The target is the bacterial large ribosomal subunit protein uL6, a component of the ribosome, or possibly one domain of it. The binder is a nanobody: a single antibody domain that reaches its target mostly through three loops, CDR1, CDR2 and CDR3, held on a framework. Every structure here, and every gain, loss or lack of change, is a computed estimate, not a measurement.

Target sequence: MSRIGKLPIKLPKDVAVKLKGSDVSIKGKKGELHYTINPGITVKQEEETLVVERSNDSREQKSLHGLTRALLQNMVTGVTEGYTKTLQVIGTGFTAETVGPWLRLNLGYAHDILMEVPEGLEVTATAVSRREQGRLGVQAVIKVTGIDKEDVGKFAAEIRRCRLPENYKGKGIRYEGEYVRIKPGKAGATA

Starting binder sequence: QVQLQESGGGLVQAGGSLRLSCAASGQTDSIELMGWFRQAPGKEREFVALIDGDKNRTYYADSVQGRFTISRDNAETTVYLQMNSLKPEDTAVYYCAAYIMINDNFWTFIKYWGQGTQVTVSS

This is the structural model for those sequences.
């Protein structure tokens, strides 16, 4: 039973919630997401809110309670506003483009990388004109968009892993706003 | 090593049709994807159509959806591009492309290009 139904999740008026046993469906203008509630956790709709309750105060139940509330909040946000991760491709000659259902990357290797865009995600890749490349020399911008926060984050991380930023010239793929430490100009003379 | 040979280009009036062919030769067993790109004078090469050989799935650029059809010969590594309802803005050099997987990472490919075939659509 709940001791504390603490922070209710506010439901926008264009969001519909369906509760059936332990199954939750949340539908908004951008789509619909589903989640199965863990044992011991209860979700109730009270007017324009969702309230998440736990069956006891064990450490496991407290952890599940917080996780469930966070996930349901992410679902509400996802089906209304959506999630976007923006990546910057840095390195002379590097390119990114979409080709059918694939993201094509040329990252200075002897070969291309093609990544199939997962169902439910949308990816755009835009070349950056020389005048707009800025101090970083951003060659292309990749945006990953979707309603499922975890899916967006996972795919964005896979893209970045294709070529992690280096500390010499900062070449690679980074998140927009990501700090990348660049070693100050080296003397380089060791002998 | 893969060679690609396009054929079927030419001059056609707006509203007309052309059929492009691309024959692949050499080490074709590893070809995963084949398709068509095009490049108009002074523009970047752009995607037109792609076919996924294993699943026979087809993909098209928005600008050609419903007018162009990509297909392949069941017995050979030849792809076709049937171009209907052609417009002057379809004028370009059309390039065949093939993607060859180079290792067990299914996302790592070498892309091969053909020499291109000119398509000109007069108004």
């Amino acid at each position: 039973m709940s001791r504390i139904g603490k922070l209710p999740i506010k439901l926008p008026k264009d969001v519909a919630v369906k509760l059936k046993g332990s199954d939750v469906s949340i539908k908004g203008k951008k789509g619909e997401l589903h989640y199965t509630i863990n044992p011991g956790i209860t979700v109730k709709q009270e007017e324009e809110t969702l309230v998440v309750e736990r069956s006891n105060d064990s450490r496991e139940q407290k952890s599940l309670h917080g996780l469930t509330r966070a996930l349901l909040q992410n679902m509400v946000t996802g089906v209304t506003e959506g999630y976007t991760k923006t990546l910057q491709v840095i390195g002379t000659g590097f390119t990114a483009e979409t080709v059918g259902p694939w993201l094509r990357l040329n990252l200075g290797y002897a070969h291309d990388i093609l990544m199939e865009v997962p169902e439910g995600l949308e990816v755009t890749a835009t070349a950056v004109s020389r005048r707009e490349q800025g101090r970083l020399g951003v060659q292309a911008v990749i945006k990953v968009t979707g309603i499922d926060k975890e899916d967006v984050g996972k795919f964005a991380a896979e893209i970045r892993r294709c070529r992690l930023p280096e500390n010499y010239k900062g070449k690679g793929i980074r998140y927009e706003g990501e700090y990348v430490r660049i070693k100050p100009g080296k003397a380089g003379a060791t002998a | 090593q893969v060679q690609l040979q396009e054929s079927g280009g030419g001059l056609v009036q707006a509203g007309g049709s052309l059929r492009l062919s691309c024959a692949a030769s050499g080490q074709t067993d590893s070809i995963e994807l084949m398709g068509w790109f095009r490049q108009a004078p002074g523009k970047e090469r752009e995607f037109v159509a792609l076919i996924d050989g294993d699943k026979n799935r087809t993909y098209y650029a928005d600008s050609v959806q419903g007018r162009f059809t990509i297909s392949r010969d069941n017995a050979e590594t030849t792809v076709y591009l049937q171009m209907n309802s052609l417009k002057p803005e379809d004028t370009a050099v059309y390039y065949c492309a093939a993607y060859i997987m180079i290792n067990d990472n299914f996302w790592t490919f070498i892309k091969y290009w053909g020499q291109g075939t000119q398509v000109t659509v007069s108004s």

Residues are numbered sequentially along each chain, not by an antibody scheme.

The site on the target combines strands, loops and a little helix. Val99, Trp102, Leu114 and Met115 offer greasy or aromatic surface. Asp112, Glu116 and Glu158 carry negative charge, Arg104 carries positive charge, and Gly100, Pro101 and His111 lie in loops. Which binder side chains suit such a mixed surface? Each trial below changes the parent sequence, meaning the best design so far.

Trial 1: positions 106 and 111

What happens when two CDR3 residues of the binder change together, p.Phe106Pro and p.Lys111Gly?

Prediction: the pair scores far above the starting design and becomes the parent sequence. Before the change, the binder's Lys111 sits near the target's Arg104, and Phe106 has no steady contact with the target. Afterwards Pro106 still has none, while the backbone of Gly111 hydrogen-bonds with the target's Asp112. The whole pose also shifts: the binder's Phe37 now packs on Arg104, Tyr99 hydrogen-bonds to Asp112, and Asn105 hydrogen-bonds to Glu158. Some earlier CDR3 contacts are given up, including the packing of Thr108 on His111. Removing one of two neighbouring positive charges probably helps, but the mutations are not separated, so proline's share stays unknown.

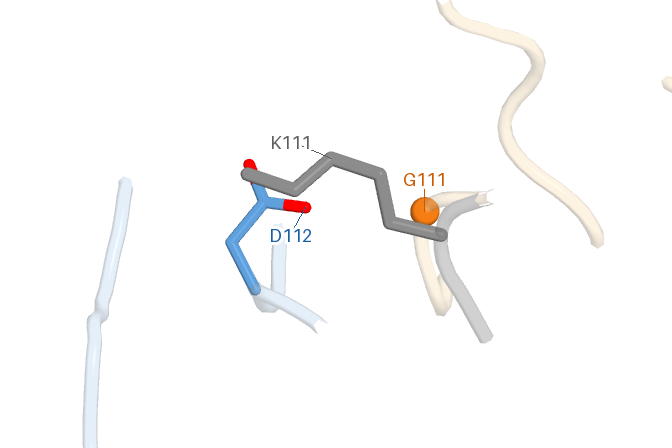
The mutation p.Lys111Gly near the target's Asp112, with the old binder laid onto the new pose; the old side chain is gray, the new one orange and the target's residues blue. Each close-up shows one of several predicted models, with close polar atoms joined by dashes; the text counts only contacts that most of the models share.

Trial 2: positions 99 and 109

Can the binder's CDR3 take a larger aromatic ring at one position and a small polar side chain at another, with p.Tyr99Trp and p.Phe109Ser?

Prediction: this combination is damaging, scoring far below the parent sequence, which stays as it is. Tyr99 had hydrogen-bonded to the target's Asp112 and packed on Asp112 and Leu114; Trp99 keeps only the packing on Leu114. At 109, the backbone hydrogen bond with Leu114 survives, but serine loses the packing that phenylalanine made there. The binder's Asn105 and the backbone of Trp107 also lose their hydrogen bonds to Glu158 and Glu116. A likely reason is that serine is too small and polar to cover greasy Leu114, though the trial cannot divide the blame between the two positions.

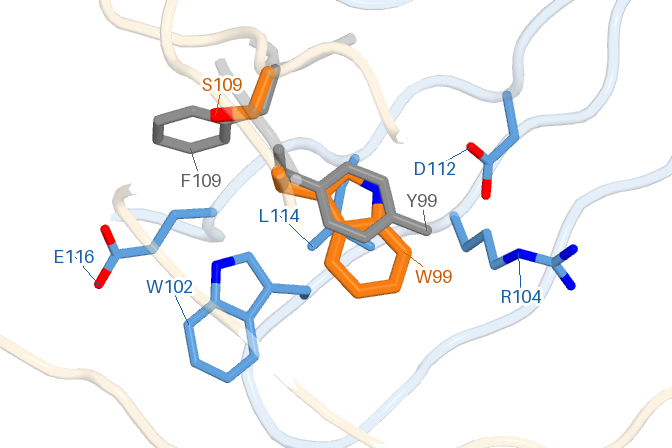
The mutations p.Tyr99Trp and p.Phe109Ser, with the target's Trp102, Arg104, Asp112, Leu114 and Glu116.

Trial 3: positions 59 and 108

Does it matter if CDR2 swaps an aromatic ring for a branched greasy side chain, p.Tyr59Ile, while CDR3 gains a positive charge, p.Thr108Arg?

Prediction: the two mutations are tolerated, with a score about level with the parent sequence, which is kept. Tyr59 packs on the target's Gly100, Pro101 and Trp102; Ile59 still covers Pro101 and Trp102. Thr108 makes only light contact with the target, whereas Arg108 lies against Ile113 and Cys162. Isoleucine is greasy enough to keep most of the packing at 59, which may be why little changes.

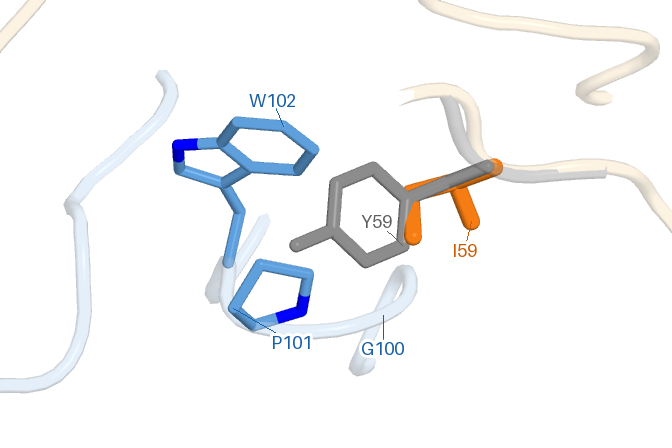
The mutation p.Tyr59Ile beside the target's Gly100, Pro101 and Trp102.

Trial 4: positions 109 and 110

What if two neighbouring greasy residues in CDR3 become a flexible one and a polar ring, p.Phe109Met and p.Ile110His?

Prediction: the modelled interface improves, and this version becomes the parent sequence. Met109 keeps the backbone hydrogen bond with the target's Leu114 and the packing on it, and now reaches Trp102 as well. His110 still packs on the target's His111, as Ile110 did, but adds a hydrogen bond to it. The gain plausibly reflects a greasy side chain kept at 109 and a polar partner supplied at 110; how much each contributes is not resolved.

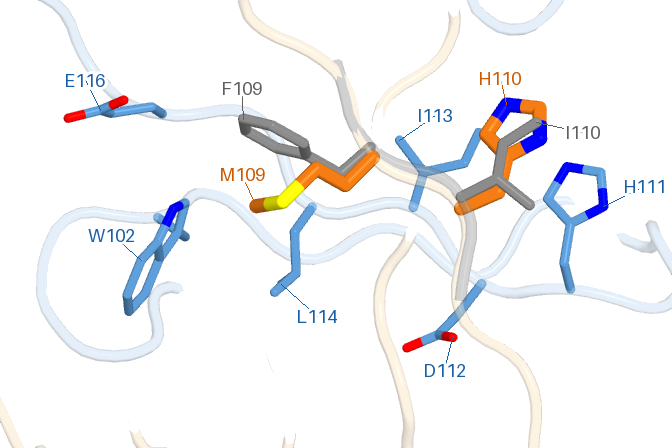
The mutations p.Phe109Met and p.Ile110His, with the target's Trp102, His111, Asp112, Ile113, Leu114 and Glu116.

Trial 5: positions 99 and 110

Could CDR3 work with a greasy residue at 99 and a positive charge at 110, through p.Tyr99Ile and p.His110Arg?

Prediction: binding is impaired severely, and the parent sequence stands. The model does not settle on a reliable placement for this variant, so its new contacts cannot be read. What is at stake is clear from the parent: Tyr99 bonds to the target's Asp112 and packs on Leu114, while His110 bonds to His111. Isoleucine cannot form a side-chain hydrogen bond, which may be part of the problem, but the arginine could matter too.

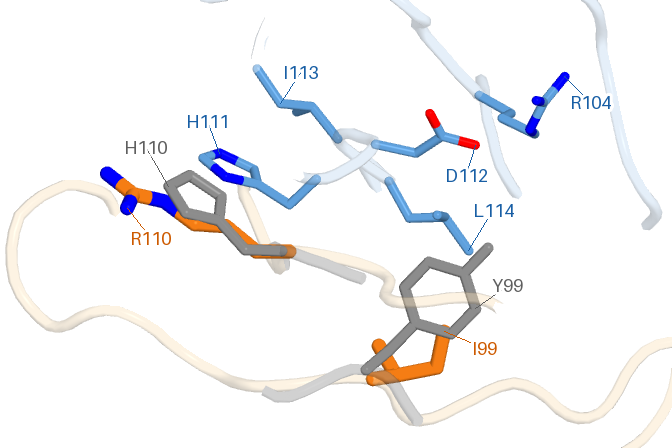
The mutations p.Tyr99Ile and p.His110Arg, with the target's Arg104, His111, Asp112, Ile113 and Leu114.

Trial 6: positions 59 and 110

How does the interface respond to a long, charged side chain in CDR2, p.Tyr59Arg, paired with a purely greasy ring in CDR3, p.His110Phe?

Prediction: the effect is negative, a plain drop below the parent sequence, which is retained. Arg59 still packs on the target's Pro101 and Trp102 but leaves Gly100. Phe110 packs on His111 and Ile113, yet the hydrogen bond to His111 is gone. Met109, itself unchanged, no longer packs on Trp102. One reasonable inference is that phenylalanine has no polar group to replace histidine's bond; whether that or Arg59 costs more is open.

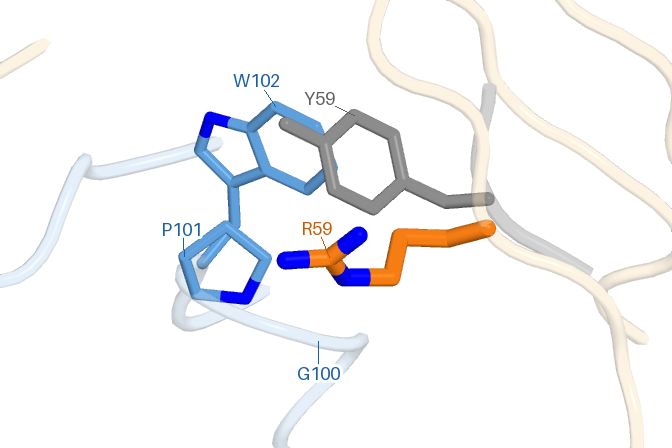
The mutation p.Tyr59Arg beside the target's Gly100, Pro101 and Trp102.

Trial 7: positions 59 and 111

Suppose the same CDR2 change, p.Tyr59Arg, comes with a bulky residue in place of CDR3's glycine, p.Gly111Ile. What then?

Prediction: the variant falls far below the parent sequence and is not carried forward. Its placement on the target is too uncertain to yield trustworthy contacts. In the parent, Tyr59 covers Gly100, Pro101 and Trp102, and the backbone of Gly111 bonds with the target's Asp112. Isoleucine's bulk may not fit where glycine had no side chain at all, but Arg59 is an equally live suspect.

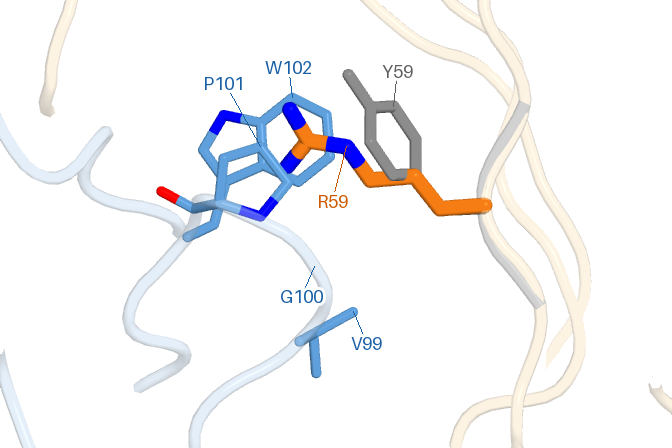
The mutation p.Tyr59Arg, laid onto the earlier design's pose, near the target's Val99, Gly100, Pro101 and Trp102.

Trial 8: positions 99 and 109

What is lost if tyrosine gives up only its hydroxyl, p.Tyr99Phe, while methionine shrinks, p.Met109Ala?

Prediction: a great deal, since the pair scores far below the parent sequence, which remains in place. Phe99 still packs on the target's Leu114 but loses both the hydrogen bond to Asp112 and the packing on it. Ala109 keeps its backbone bond with Leu114, while the side-chain packing on Trp102 and Leu114 disappears. The binder's Tyr112 gains packing on His111, evidently not enough to compensate. The lost hydroxyl and the lost greasy bulk both probably hurt, in unknown proportion.

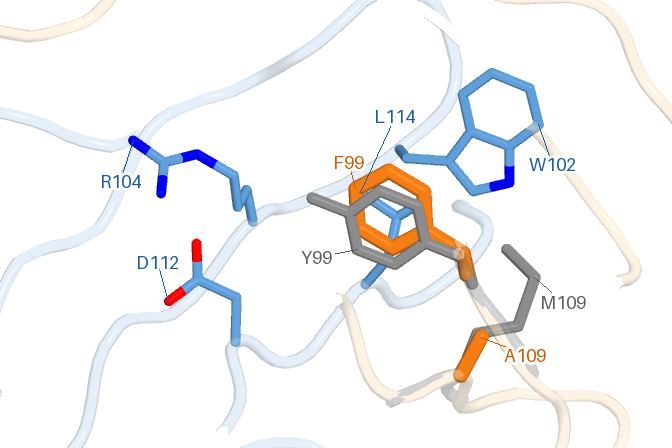
The mutations p.Tyr99Phe and p.Met109Ala, with the target's Trp102, Arg104, Asp112 and Leu114.

Trial 9: positions 59 and 108

Does CDR2's tyrosine need its hydroxyl, or is p.Tyr59Phe acceptable alongside the small CDR3 change p.Thr108Ser?

Prediction: the result is neutral, and the parent sequence is unchanged. Phe59 still packs on the target's Pro101 and Trp102, and Ser108 touches the target as lightly as Thr108 did. Elsewhere, the binder's Arg57 gains a salt bridge with Glu116, while Asn105 and the backbone of Trp107 lose hydrogen bonds to Glu158 and Glu116. The ring at 59 seems to matter more than its hydroxyl, as no hydrogen bond is seen there in the parent.

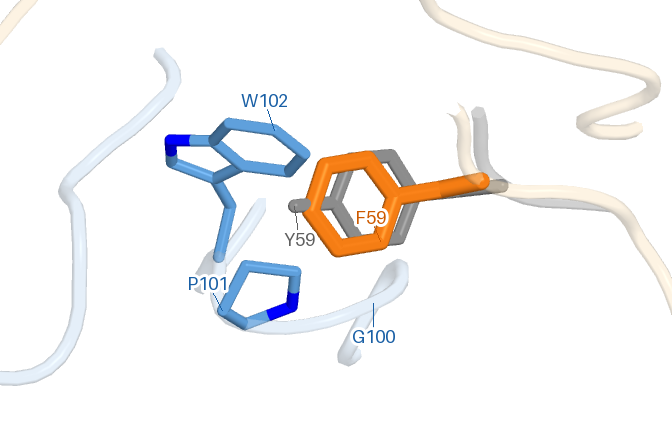
The mutation p.Tyr59Phe beside the target's Gly100, Pro101 and Trp102.

Trial 10: positions 99 and 112

Can CDR3 carry a negative charge at 99 and a positive one at 112, with p.Tyr99Asp and p.Tyr112Arg?

Prediction: no, this is strongly damaging, and the parent sequence holds. Again no dependable pose emerges, so only the parent's contacts can guide us: Tyr99 meets the target's Asp112 and Leu114, while the binder's Tyr112 only brushes His111. An aspartate at 99 would bring negative charge towards the target's own Asp112, a likely source of repulsion, though Arg112 is not cleared.

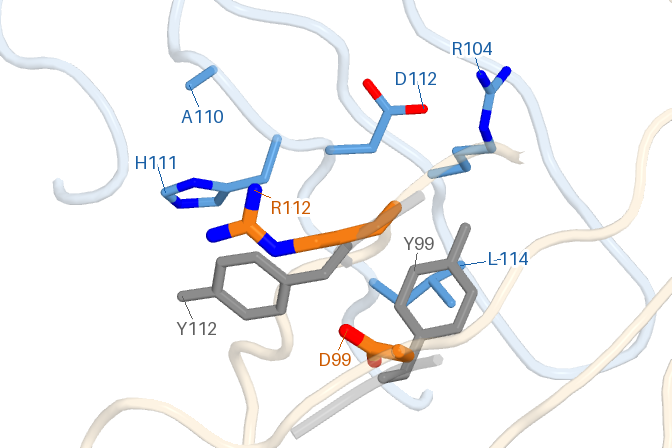
The mutations p.Tyr99Asp and p.Tyr112Arg, with the target's Arg104, Ala110, His111, Asp112 and Leu114.

Trial 11: positions 59 and 111

If the glycine at 111 grows by the smallest possible step, p.Gly111Ala, can CDR2 then accept p.Tyr59Arg?

Prediction: the modelled interface deteriorates badly, leaving the parent sequence in place. Ala111 actually keeps the backbone bond with the target's Asp112 and packs on it too. Arg59, however, retains only Gly100, losing Pro101 and Trp102. The binder's Met109 also leaves Trp102, and the hydrogen bonds from Asn105 and the backbone of Trp107 vanish. The contacts point towards arginine, a charged and poorly greasy substitute for tyrosine, without proving that alanine is harmless.

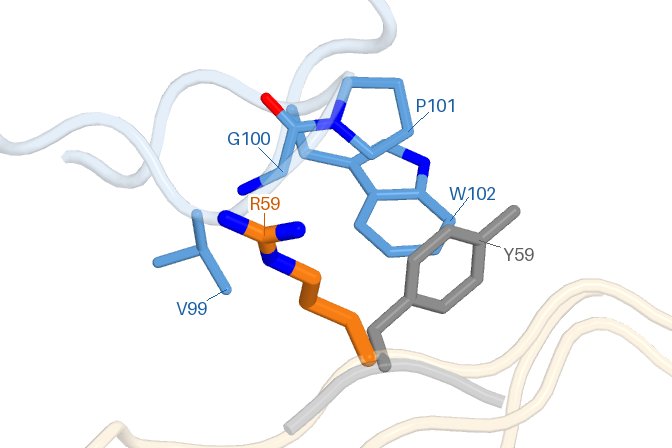
The mutation p.Tyr59Arg near the target's Val99, Gly100, Pro101 and Trp102.

Trial 12: positions 59 and 110

What if both positions carry aromatic rings, p.Tyr59Phe in CDR2 and p.His110Tyr in CDR3?

Prediction: the score stays close to that of the parent sequence, which is not replaced. Phe59 keeps all three of tyrosine's packing partners on the target: Gly100, Pro101 and Trp102. Tyr110 gives up the hydrogen bond to His111 but packs on both His111 and Ile113. Extra aromatic packing may offset the lost bond.

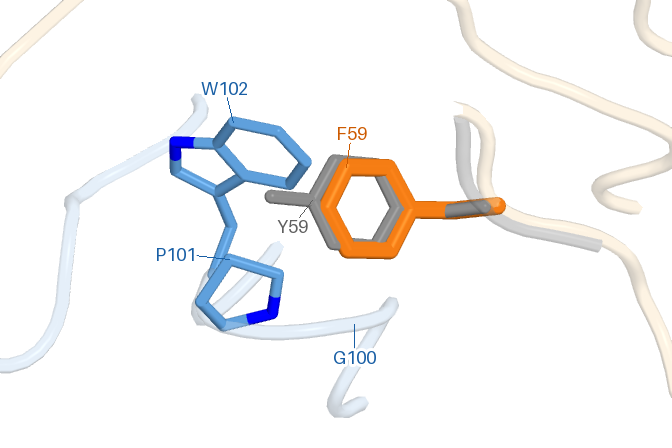
The mutation p.Tyr59Phe beside the target's Gly100, Pro101 and Trp102.

Trial 13: positions 99 and 111

Is there room in CDR3 for p.Tyr99Ile together with a return to lysine, p.Gly111Lys?

Prediction: the pair is heavily damaging, and the parent sequence survives. The computed placement is unreliable, so the new contacts stay unknown. The parent's bonds to the target's Asp112, from the Tyr99 side chain and the Gly111 backbone, are both put at risk. Lysine may again crowd the positive Arg104, but isoleucine's lack of a hydrogen-bonding group is just as plausible a cause.

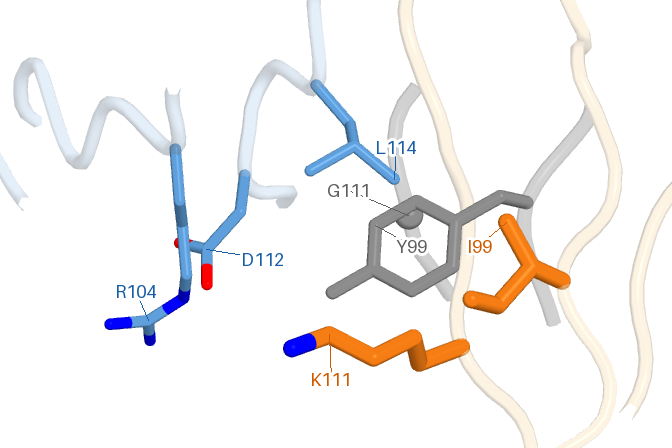
The mutations p.Tyr99Ile and p.Gly111Lys, with the target's Arg104, Asp112 and Leu114.

Trial 14: positions 33 and 101

What follows from trimming a greasy CDR1 residue, p.Leu33Val, while adding a positive charge in CDR3, p.Met101Arg?

Prediction: the change is advantageous, scoring above the parent sequence and replacing it. Val33 still packs on the target's Trp102 and also meets Leu114. Met101 had no steady contact, whereas Arg101 forms a salt bridge with Glu116. The binder's Leu50 adds packing on Val99. Opposite charges meeting at Glu116 are a sensible explanation, though valine's contribution is not isolated.

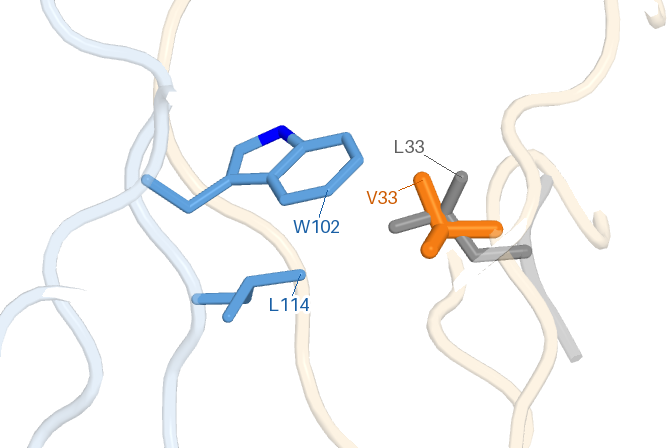
The mutation p.Leu33Val beside the target's Trp102 and Leu114.

Trial 15: positions 29 and 107

Finally for this pairing of loops, can CDR1 lose a charge, p.Asp29Ser, and CDR3 a large ring, p.Trp107Thr?

Prediction: both are tolerated together, with almost no shift in score, and the parent sequence stays. Neither Asp29 nor Ser29 touches the target steadily. Thr107 keeps the backbone hydrogen bond with the target's Glu116 but loses tryptophan's packing on Pro118, Phe155 and Glu158. The contacts alone do not explain why so much lost packing costs so little.

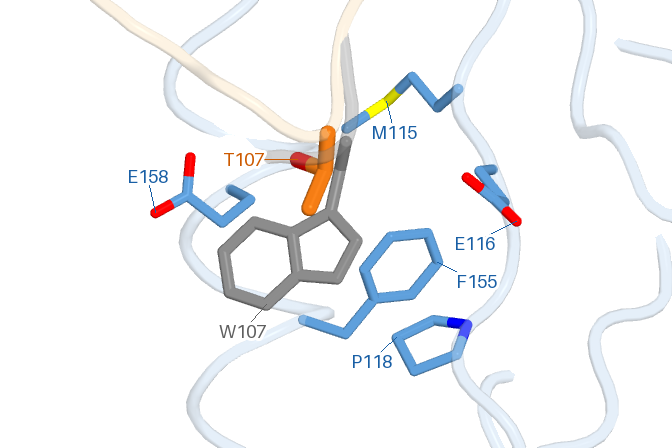
The mutation p.Trp107Thr, with the target's Met115, Glu116, Pro118, Phe155 and Glu158.

The best design

The overall best is the parent sequence from trial 14, predicted to bind far better than the starting design. It carries p.Leu33Val, p.Met101Arg, p.Phe106Pro, p.Phe109Met, p.Ile110His and p.Lys111Gly.

Final binder sequence: QVQLQESGGGLVQAGGSLRLSCAASGQTDSIEVMGWFRQAPGKEREFVALIDGDKNRTYYADSVQGRFTISRDNAETTVYLQMNSLKPEDTAVYYCAAYIRINDNPWTMHGYWGQGTQVTVSS

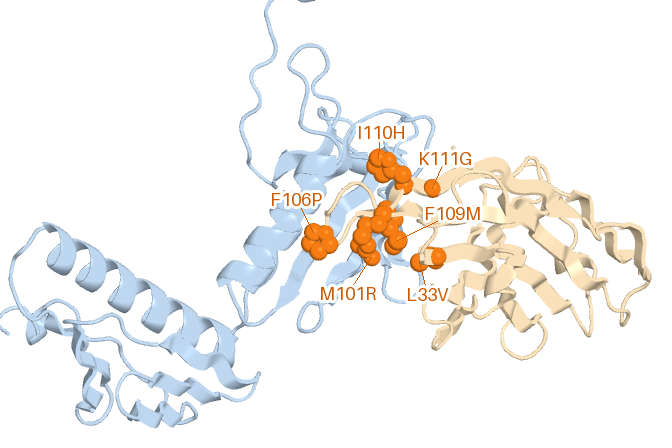
The whole final complex, with the target in pale blue, the binder in pale orange and the side chains that differ from the start as orange spheres.

What this target wants from a binder

The predictions favor tyrosine at 99, able to bond with the target's Asp112 and pack on Leu114. Tryptophan, phenylalanine, isoleucine and aspartate all appear there in heavily losing pairs, though never alone. At 109, they favor a greasy side chain of some size, such as methionine, against Leu114; serine and alanine fare badly, but always alongside a change at 99.

Position 59 suits a ring or another greasy side chain over Pro101 and Trp102. Arginine there loses in every pair tried. Position 111 is best left as glycine, its backbone bonded to Asp112; alanine, isoleucine and lysine all come in losing pairs, so their individual costs are uncertain. At 110, histidine can bond to His111 and tyrosine seems acceptable, while phenylalanine and arginine appear only in losing pairs.

Arginine at 101 looks well matched to Glu116, and a small greasy residue at 33 is compatible with Trp102 and Leu114. Positions 107 and 108 look more forgiving. Above all, the predictions advise against placing positive charge near Arg104 or negative charge near Asp112, and against trading greasy cover over Trp102 and Leu114 for small or polar side chains.